The target is a thioredoxin domain-containing protein from Desulfobacteraceae.

Target sequence: MKYKKRTITLILLACSLTFAWAATPEKTTRITWTTYEKGMAMAEKQNKKIFLYFHADWCTYCKKMELTTFKDKGIIDYLNKNYIAITVDSDREKKIASRFGVRGLPTTWFLKSDSGKLSSMPGYIDANRLLTILKFINTESYEKMSYQDFKATL

Starting nanobody, numbered sequentially along the chain: QVQLQESGGGSVQAGGSLRLSCVASGSIYGKIQLDWYRQAPGKQRELVAGINLFDGTKYGDFVKGRFTISRDNAKNTVYLQMDSLKPEDTAVYYCAANEPGGASSDPPYWGHGTQVTVSS

The predicted pose of the binder on its target:
Amino acid sequence: MKYKKRTITLILLACSLTFAWAATPEKTTRITWTTYEKGMAMAEKQNKKIFLYFHADWCTYCKKMELTTFKDKGIIDYLNKNYIAITVDSDREKKIASRFGVRGLPTTWFLKSDSGKLSSMPGYIDANRLLTILKFINTESYEKMSYQDFKATL
Amino acid sequence: QVQLQESGGGSVQAGGSLRLSCVASGSIYGKIQLDWYRQAPGKQRELVAGINLFDGTKYGDFVKGRFTISRDNAKNTVYLQMDSLKPEDTAVYYCAANEPGGASSDPPYWGHGTQVTVSS
Repeated sequence: MKYKKRTITLILLACSLTFAWAATPEKTTRITWTTYEKGMAMAEKQNKKIFLYFHADWCTYCKKMELTTFKDKGIIDYLNKNYIAITVDSDREKKIASRFGVRGLPTTWFLKSDSGKLSSMPGYIDANRLLTILKFINTESYEKMSYQDFKATL
Repeated sequence: QVQLQESGGGSVQAGGSLRLSCVASGSIYGKIQLDWYRQAPGKQRELVAGINLFDGTKYGDFVKGRFTISRDNAKNTVYLQMDSLKPEDTAVYYCAANEPGGASSDPPYWGHGTQVTVSS
């Protein structure tokens, strides 16, 4: 009886340790990109803002942003924790690009978890500026103050 | 739910200045883009200036540094300062905004327009 209770406890503890180990978040060194349809569904279910990135293979400033801004550890960590990041190839997904009025690349859109449009940013965005924007949107500070005032609180 | 009311239009001599105002009913914080458009008789509506959620500005090519868009959050107002006005600036000027919302029901909000007339 005593060894059976200890065996059950060890099994439960081992299951708990195994479950806790298996539930440990994976370390990531890159942004977790998803597709448009999957990402929209994920954002709604997880109640997260959407970071929607439009690019194409010929886009020189897209490559610059991908090699600089999207390699920044602060950007990677903040996006992966707080947003659903969606990548859209504007040449492959012309209907989606048209739906968002994309005229030049790169273009970044910010959406609510229900896909409601908040704002867009055309062109290259460096890591410091993007991180400030991500915080402004994620904290919903745009409901209470201007972007200039928000920057002053940082 | 957002309603926009323009004011400050009128008649001015070439080289003169006008300041247009757009007062929003409701909060314009969390609204997406605040734009000024214009439409001259027989022409398509064209972008004059825009200010985004992040205080980023854009201007139509014809502006050439003569106009400045700005925002006063305390007054719920967006301004268009127009300097060095030319007869070709004669048009009805419209304020426009999009409300944050669902993907299927997000039409632009427009004001009624204000007439600007520039005489030589």

Nothing here is measured in a lab: both the structures and the outcomes are computed predictions.

Upon G30H and F54L, the complex is predicted to form more readily, and both replacements stay. In CDR1, Gly30 only grazes the target's Tyr142, whereas His30 hydrogen-bonds to the backbone of Tyr142 and Met145 and rests against Lys144, Met145 and Ser146. In CDR2, Leu54 keeps the target's Phe110, Ser119, Met121, Ile133 and Phe136, a largely hydrophobic patch, but gives up Ile137 and Tyr147. The pose shifts, and the binder's Asn52 gains a hydrogen bond to the target's Ser119. The histidine's new contacts plausibly help, though the effects cannot be separated.

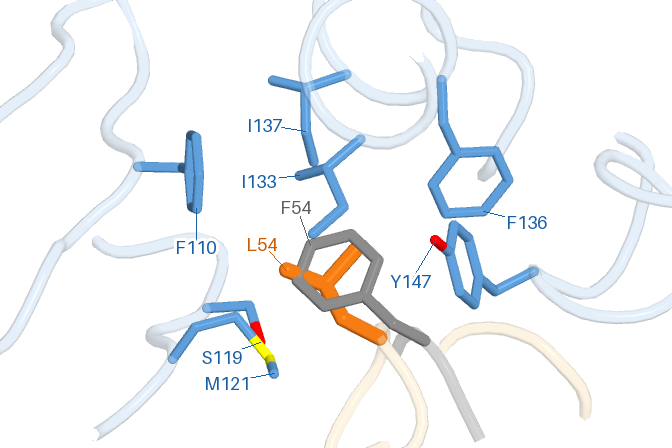
F54L beside the target's Phe110, Met121, Ile133 and Phe136, with the old side chain gray, the new one orange and target residues blue. In every panel, a dashed line is a polar contact in that particular model; a bond that most other predictions lack is treated as absent in the text.

In the K31R and L53I variant, the modelled interaction is strengthened, making it the running best. Arg31 keeps the lysine's salt bridge to the target's Glu143. Ile53 still sits against the target's Ser119 and Tyr142 but leaves Phe136, and CDR3's Gly101 loses a backbone hydrogen bond to the target's Lys117. These contacts don't explain the gain.

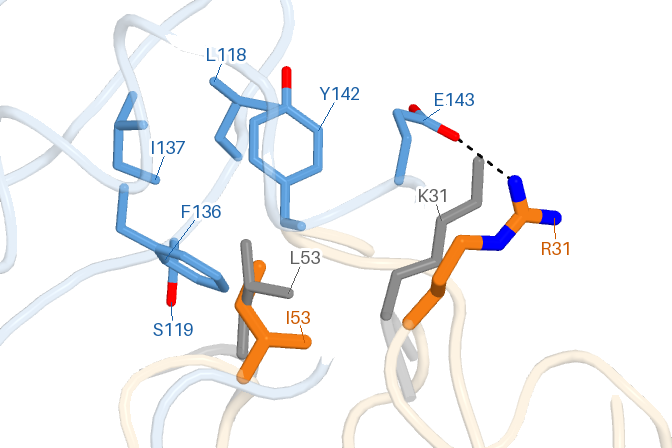
L53I and K31R with the target's Ser119, Phe136, Tyr142 and Glu143.

Predicted affinity following G56A and P100A turns out higher, so both carry forward. Ala56 in CDR2 only brushes the target's Ser120, Met121 and Pro122. In CDR3, Ala100 settles against the target's Leu118, which the proline hardly reached. Gly101 regains its bond to Lys117, while Arg31 and Leu54 pick up the target's Tyr142 and Tyr147, respectively. Removing proline's constraint may let the loop fit better.

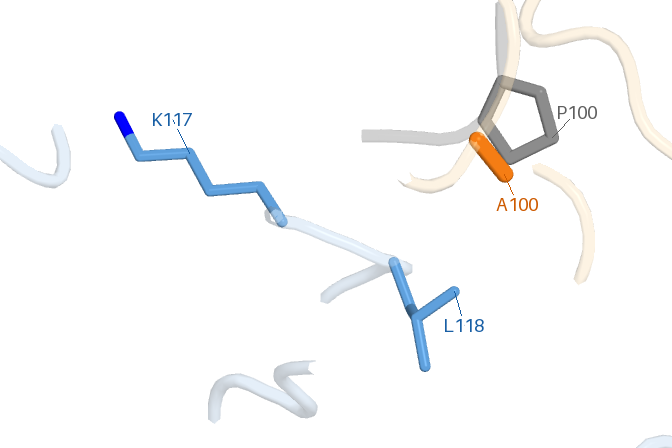
P100A next to the target's Lys117 and Leu118.

With D55S and G102E, the complex is expected to form less readily, and the running best stands. CDR2's Asp55 hydrogen-bonds to the target's Gln148, and the shorter serine finds no lasting partner. Glu102 in CDR3 forms no salt bridge with the target's nearby Lys117, and Ala100 comes off Leu118. Those two lost contacts may account for the drop.

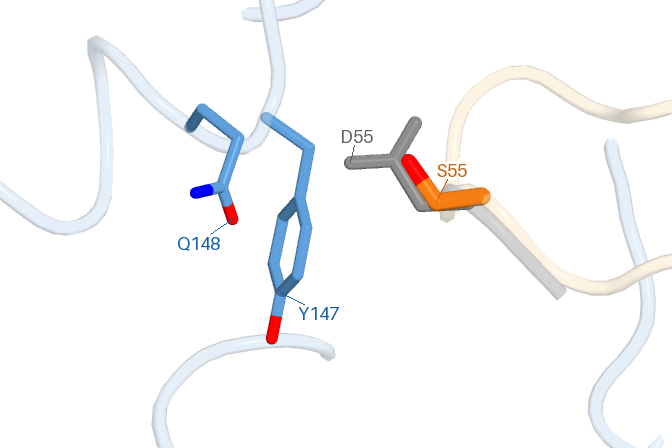
D55S near the target's Tyr147 and Gln148.

In the R31G and G101T variant, the computed interaction is greatly weakened. Gly31 makes a backbone hydrogen bond with the target's Tyr142 but forfeits the Glu143 salt bridge. Thr101 trades the backbone pairing with the target's Lys117 for a bond to Lys112. His30 also loses contacts, and the binder's Asp61 loses a salt bridge to the target's Arg103, so the disturbance seems to spread.

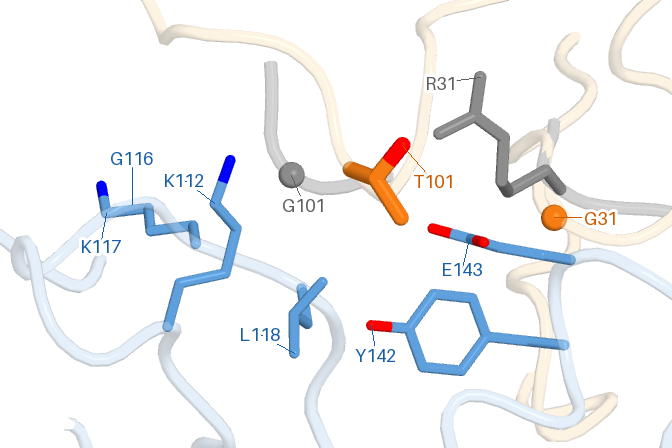
G101T and R31G with the target's Lys112, Lys117, Tyr142 and Glu143.

Modelled affinity following L54I and D55Q turns out much lower. Ile54 keeps most of the hydrophobic patch but misses the target's Tyr147. Gln55 lies against Tyr147 and Gln148 without the aspartate's hydrogen bond, and framework Asn73 loses its bond to the target's Ser146. Extra packing, including Ala56 on the target's Met121, apparently cannot make up for these losses.

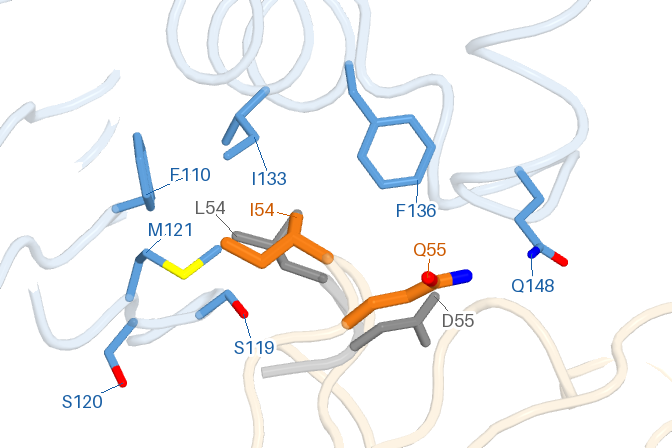
L54I and D55Q among the target's Phe110, Met121, Phe136 and Gln148.

Upon Q33D and L54P, the complex is predicted to form far less readily. No reliable binding mode emerges, so there are no new contacts to read. Gln33 in CDR1 has no stable target contact to lose, which puts more suspicion on the proline: it removes the leucine from its patch and could distort CDR2.

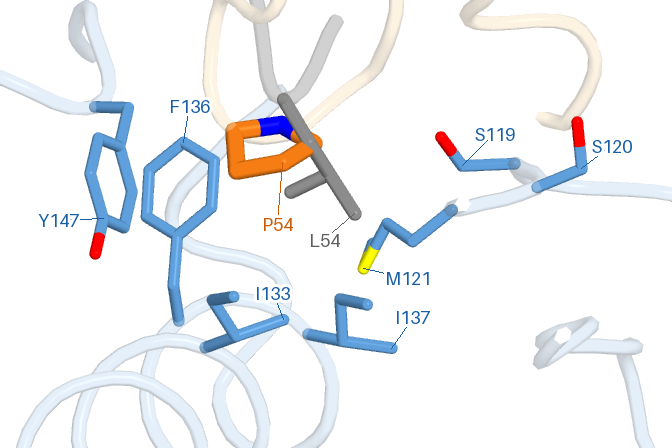
L54P with the target's Met121, Ile133, Phe136 and Tyr147.

In the Q33R and N52K variant, the predicted interaction is severely weakened, and the binder's placement is uncertain. In the running best, Asn52 hydrogen-bonds to the target's Ser119 and the backbone of Ser120. A long, charged lysine probably cannot reproduce that close fit along the strand, though Arg33 may contribute too.

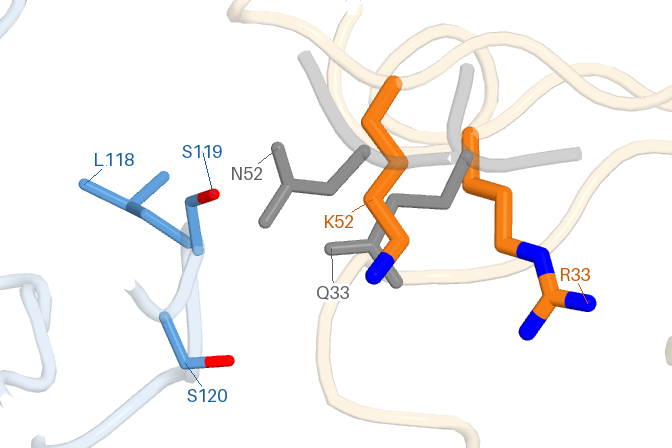
N52K and Q33R beside the target's Leu118, Ser119 and Ser120.

Expected affinity following I53R and A56R turns out far lower, with no trustworthy arrangement of the complex. Ile53 normally lies against the target's Ser119 and Tyr142, and Ala56 just skirts Ser120 to Pro122. Two bulky cations flanking Leu54 likely suit this greasy region poorly.

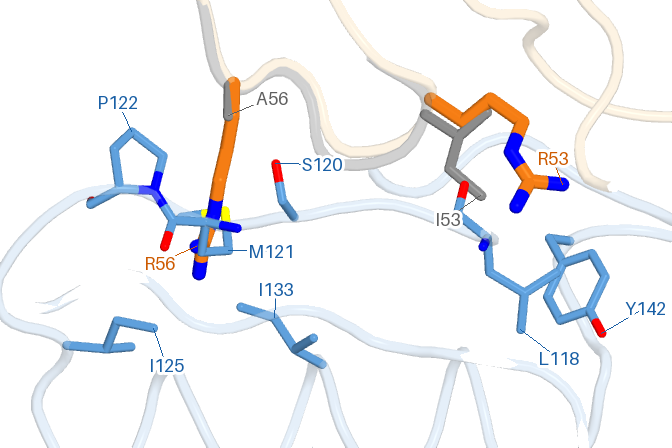
I53R and A56R laid onto the earlier design's pose, near the target's Ser120, Met121, Pro122 and Tyr142.

With L54Y and D55E, the modelled complex forms less readily. Tyr54 adds hydrogen bonds to the target's Ser119 and Arg129 but loses Phe110, while Glu55 keeps a bond to Gln148. The binder's Asn52 and Ile53 both lose their hold on Ser119, and Arg31 loses its packing against Glu143. The larger side chains seem to gain contacts at their neighbors' expense.

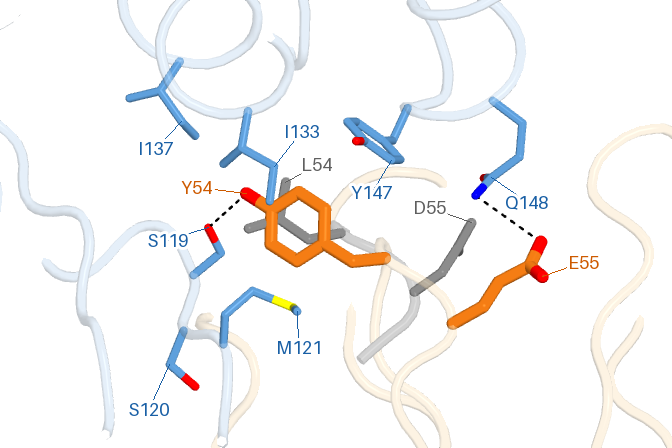
L54Y and D55E with the target's Ser119, Met121, Ile133 and Gln148.

In the G102W, A103K and S105G variant, the computed interaction is strengthened, and all three CDR3 replacements join the running best. Where the glycine only grazed the target's Lys117, Trp102 packs against Trp109 and Lys117 and pairs with the Lys117 backbone. Lys103 reaches the target's Asp114 and Gly116, bonding to the Asp114 backbone, where alanine had no stable contact. Position 105 stays off the target, and Ala100 moves from Leu118 to Tyr142. The broad indole and long lysine probably help by covering new surface.

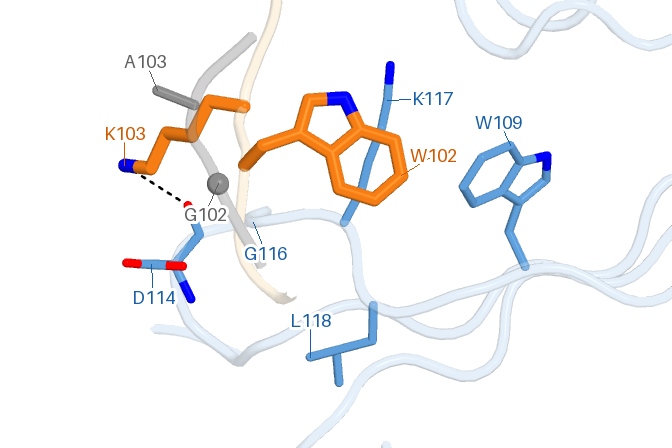
G102W and A103K with the target's Trp109, Asp114, Gly116 and Lys117.

Predicted affinity following L54S and A56P turns out much lower, and the binder has no dependable position. A small polar serine would leave the target's Phe110, Ile133 and Phe136 poorly covered, and proline may strain CDR2. Either could be responsible.

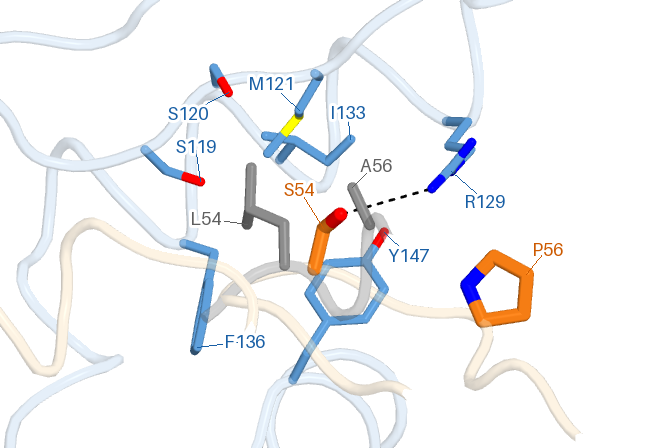
L54S and A56P near the target's Met121, Ile133, Phe136 and Tyr147.

Upon N52H and G101L, the complex is expected to form far less readily, again without a credible binding mode. Both original residues hydrogen-bond to one target strand, Asn52 at Ser119 and Ser120 and Gly101 at Lys117. Added bulk may keep the loops from approaching it.

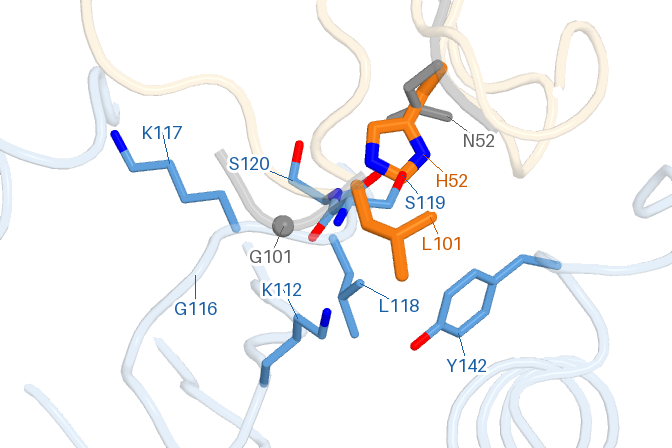
G101L and N52H laid onto the earlier design's pose, along the target's Lys117 to Ser120.

In the L54V and G101E variant, the modelled interaction is sharply weakened. The shorter Val54 keeps the target's Met121, Phe136 and Tyr147 but loses Phe110, Ser119 and Ile133. Glu101 rests against Lys117 with neither the glycine's backbone bond nor a salt bridge, and Lys103 lets go of the target's Asp114. Both loops appear less well seated.

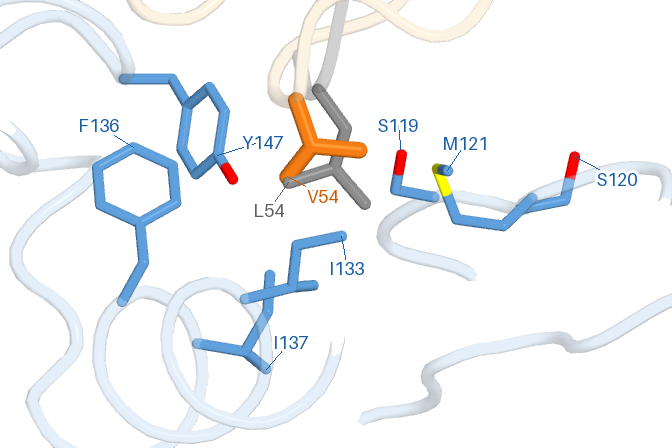
L54V with the target's Ser119, Met121, Ile133 and Phe136.

Computed affinity following L54A and G101D turns out far lower. Ala54 reaches only the target's Met121, Ile133 and Tyr147, and Asp101 holds no lasting contact. Trp102 loses its backbone bond to Lys117, Lys103 its bond to Asp114, and Ala100 its packing on Tyr142. This suggests that glycine at 101 helps position the surrounding loop.

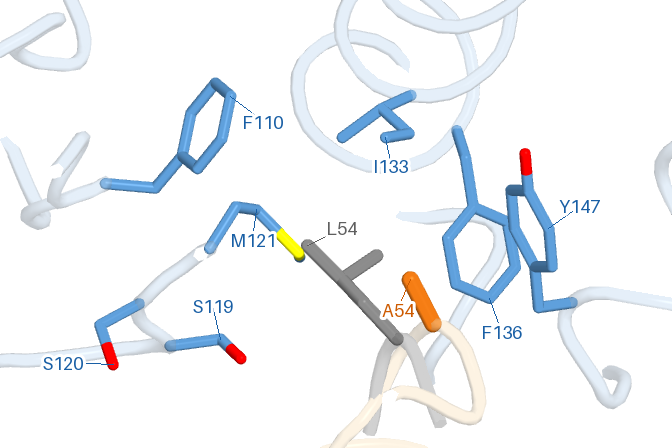
L54A with the target's Phe110, Met121, Ile133 and Tyr147.

With H30F, L54Y and D55Q, the complex is predicted to form much less readily and cannot be placed reliably. Phenylalanine lacks the ring nitrogens that let His30 bond to the target's backbone at Glu143 and Met145. Tyr54 and Gln55 have each appeared in other losing variants, so the blame may be shared.

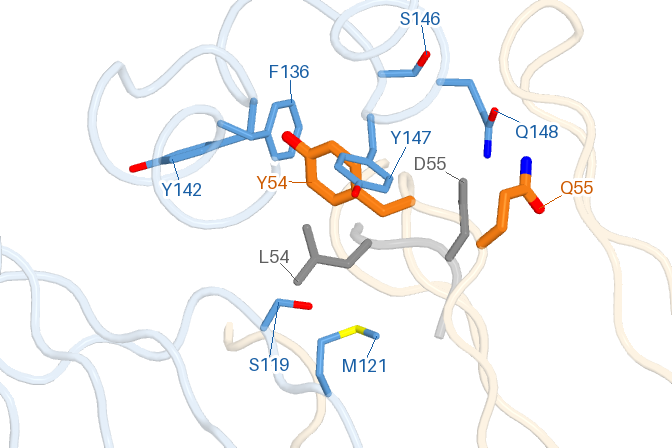
L54Y and D55Q laid onto the earlier design's pose, near the target's Met121, Phe136, Tyr147 and Gln148.

In the N98I and S104D variant, the predicted interaction is strengthened, and both CDR3 replacements are kept. Neither residue at 98 makes a stable target contact. Unlike the serine, Asp104 forms a salt bridge with the target's Lys117, while Lys103 gives up its bond to the Asp114 backbone. The new charge pair is the likeliest explanation, though Ile98 could act indirectly.

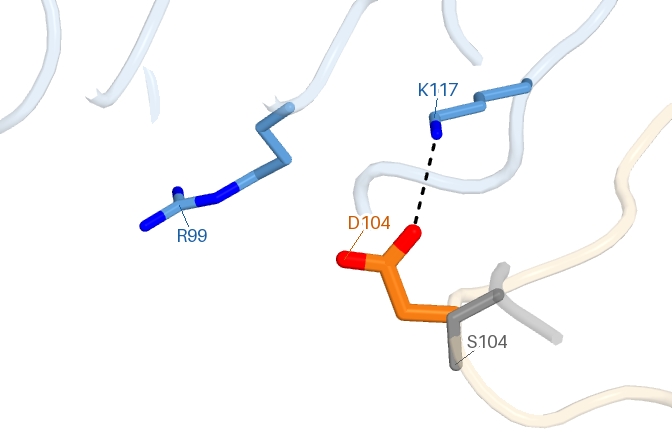
S104D with the target's Arg99 and Lys117.

That variant is the best overall, with a confidently modelled interface and predicted binding far better than the start: QVQLQESGGGSVQAGGSLRLSCVASGSIYHRIQLDWYRQAPGKQRELVAGINILDATKYGDFVKGRFTISRDNAKNTVYLQMDSLKPEDTAVYYCAAIEAGWKDGDPPYWGHGTQVTVSS

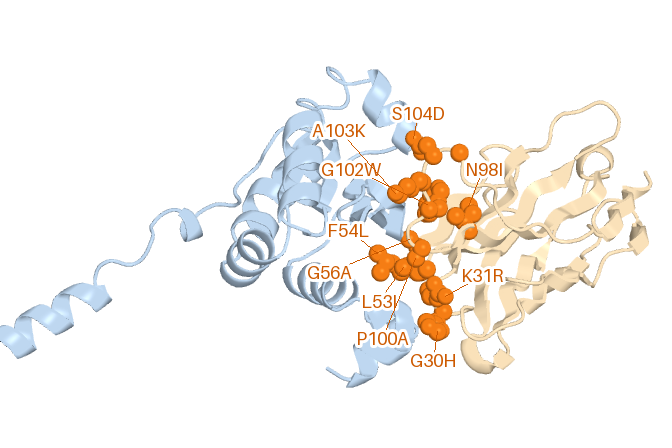
The whole final complex, with the target pale blue, the binder pale orange and side chains that differ from the start as orange spheres.

Since replacements always come in groups, the preferences at single positions are inferences. The predictions favor leucine at binder position 54, filling the target patch of Phe110, Met121, Ile133, Phe136 and Tyr147. Around it, they favor compact residues: Asn52 bonding to Ser119 and Ser120, Ile53 against Tyr142, Ala56 against Met121, and Asp55 bonding to Gln148. In CDR1, they favor a hydrogen-bonding histidine at 30 for the target's backbone from Tyr142 to Lys144, and a positive charge at 31 for Glu143. In CDR3, they favor Gly101 pairing with the Lys117 backbone, a large aromatic at 102 against Trp109, and Lys103 and Asp104 forming salt bridges with the target's Asp114 and Lys117, respectively.

The predictions argue against small, polar or beta-branched residues at 54, prolines or arginines in the tip of CDR2, extra bulk at 52, replacing Asp55, and any of the side chains tried at 101.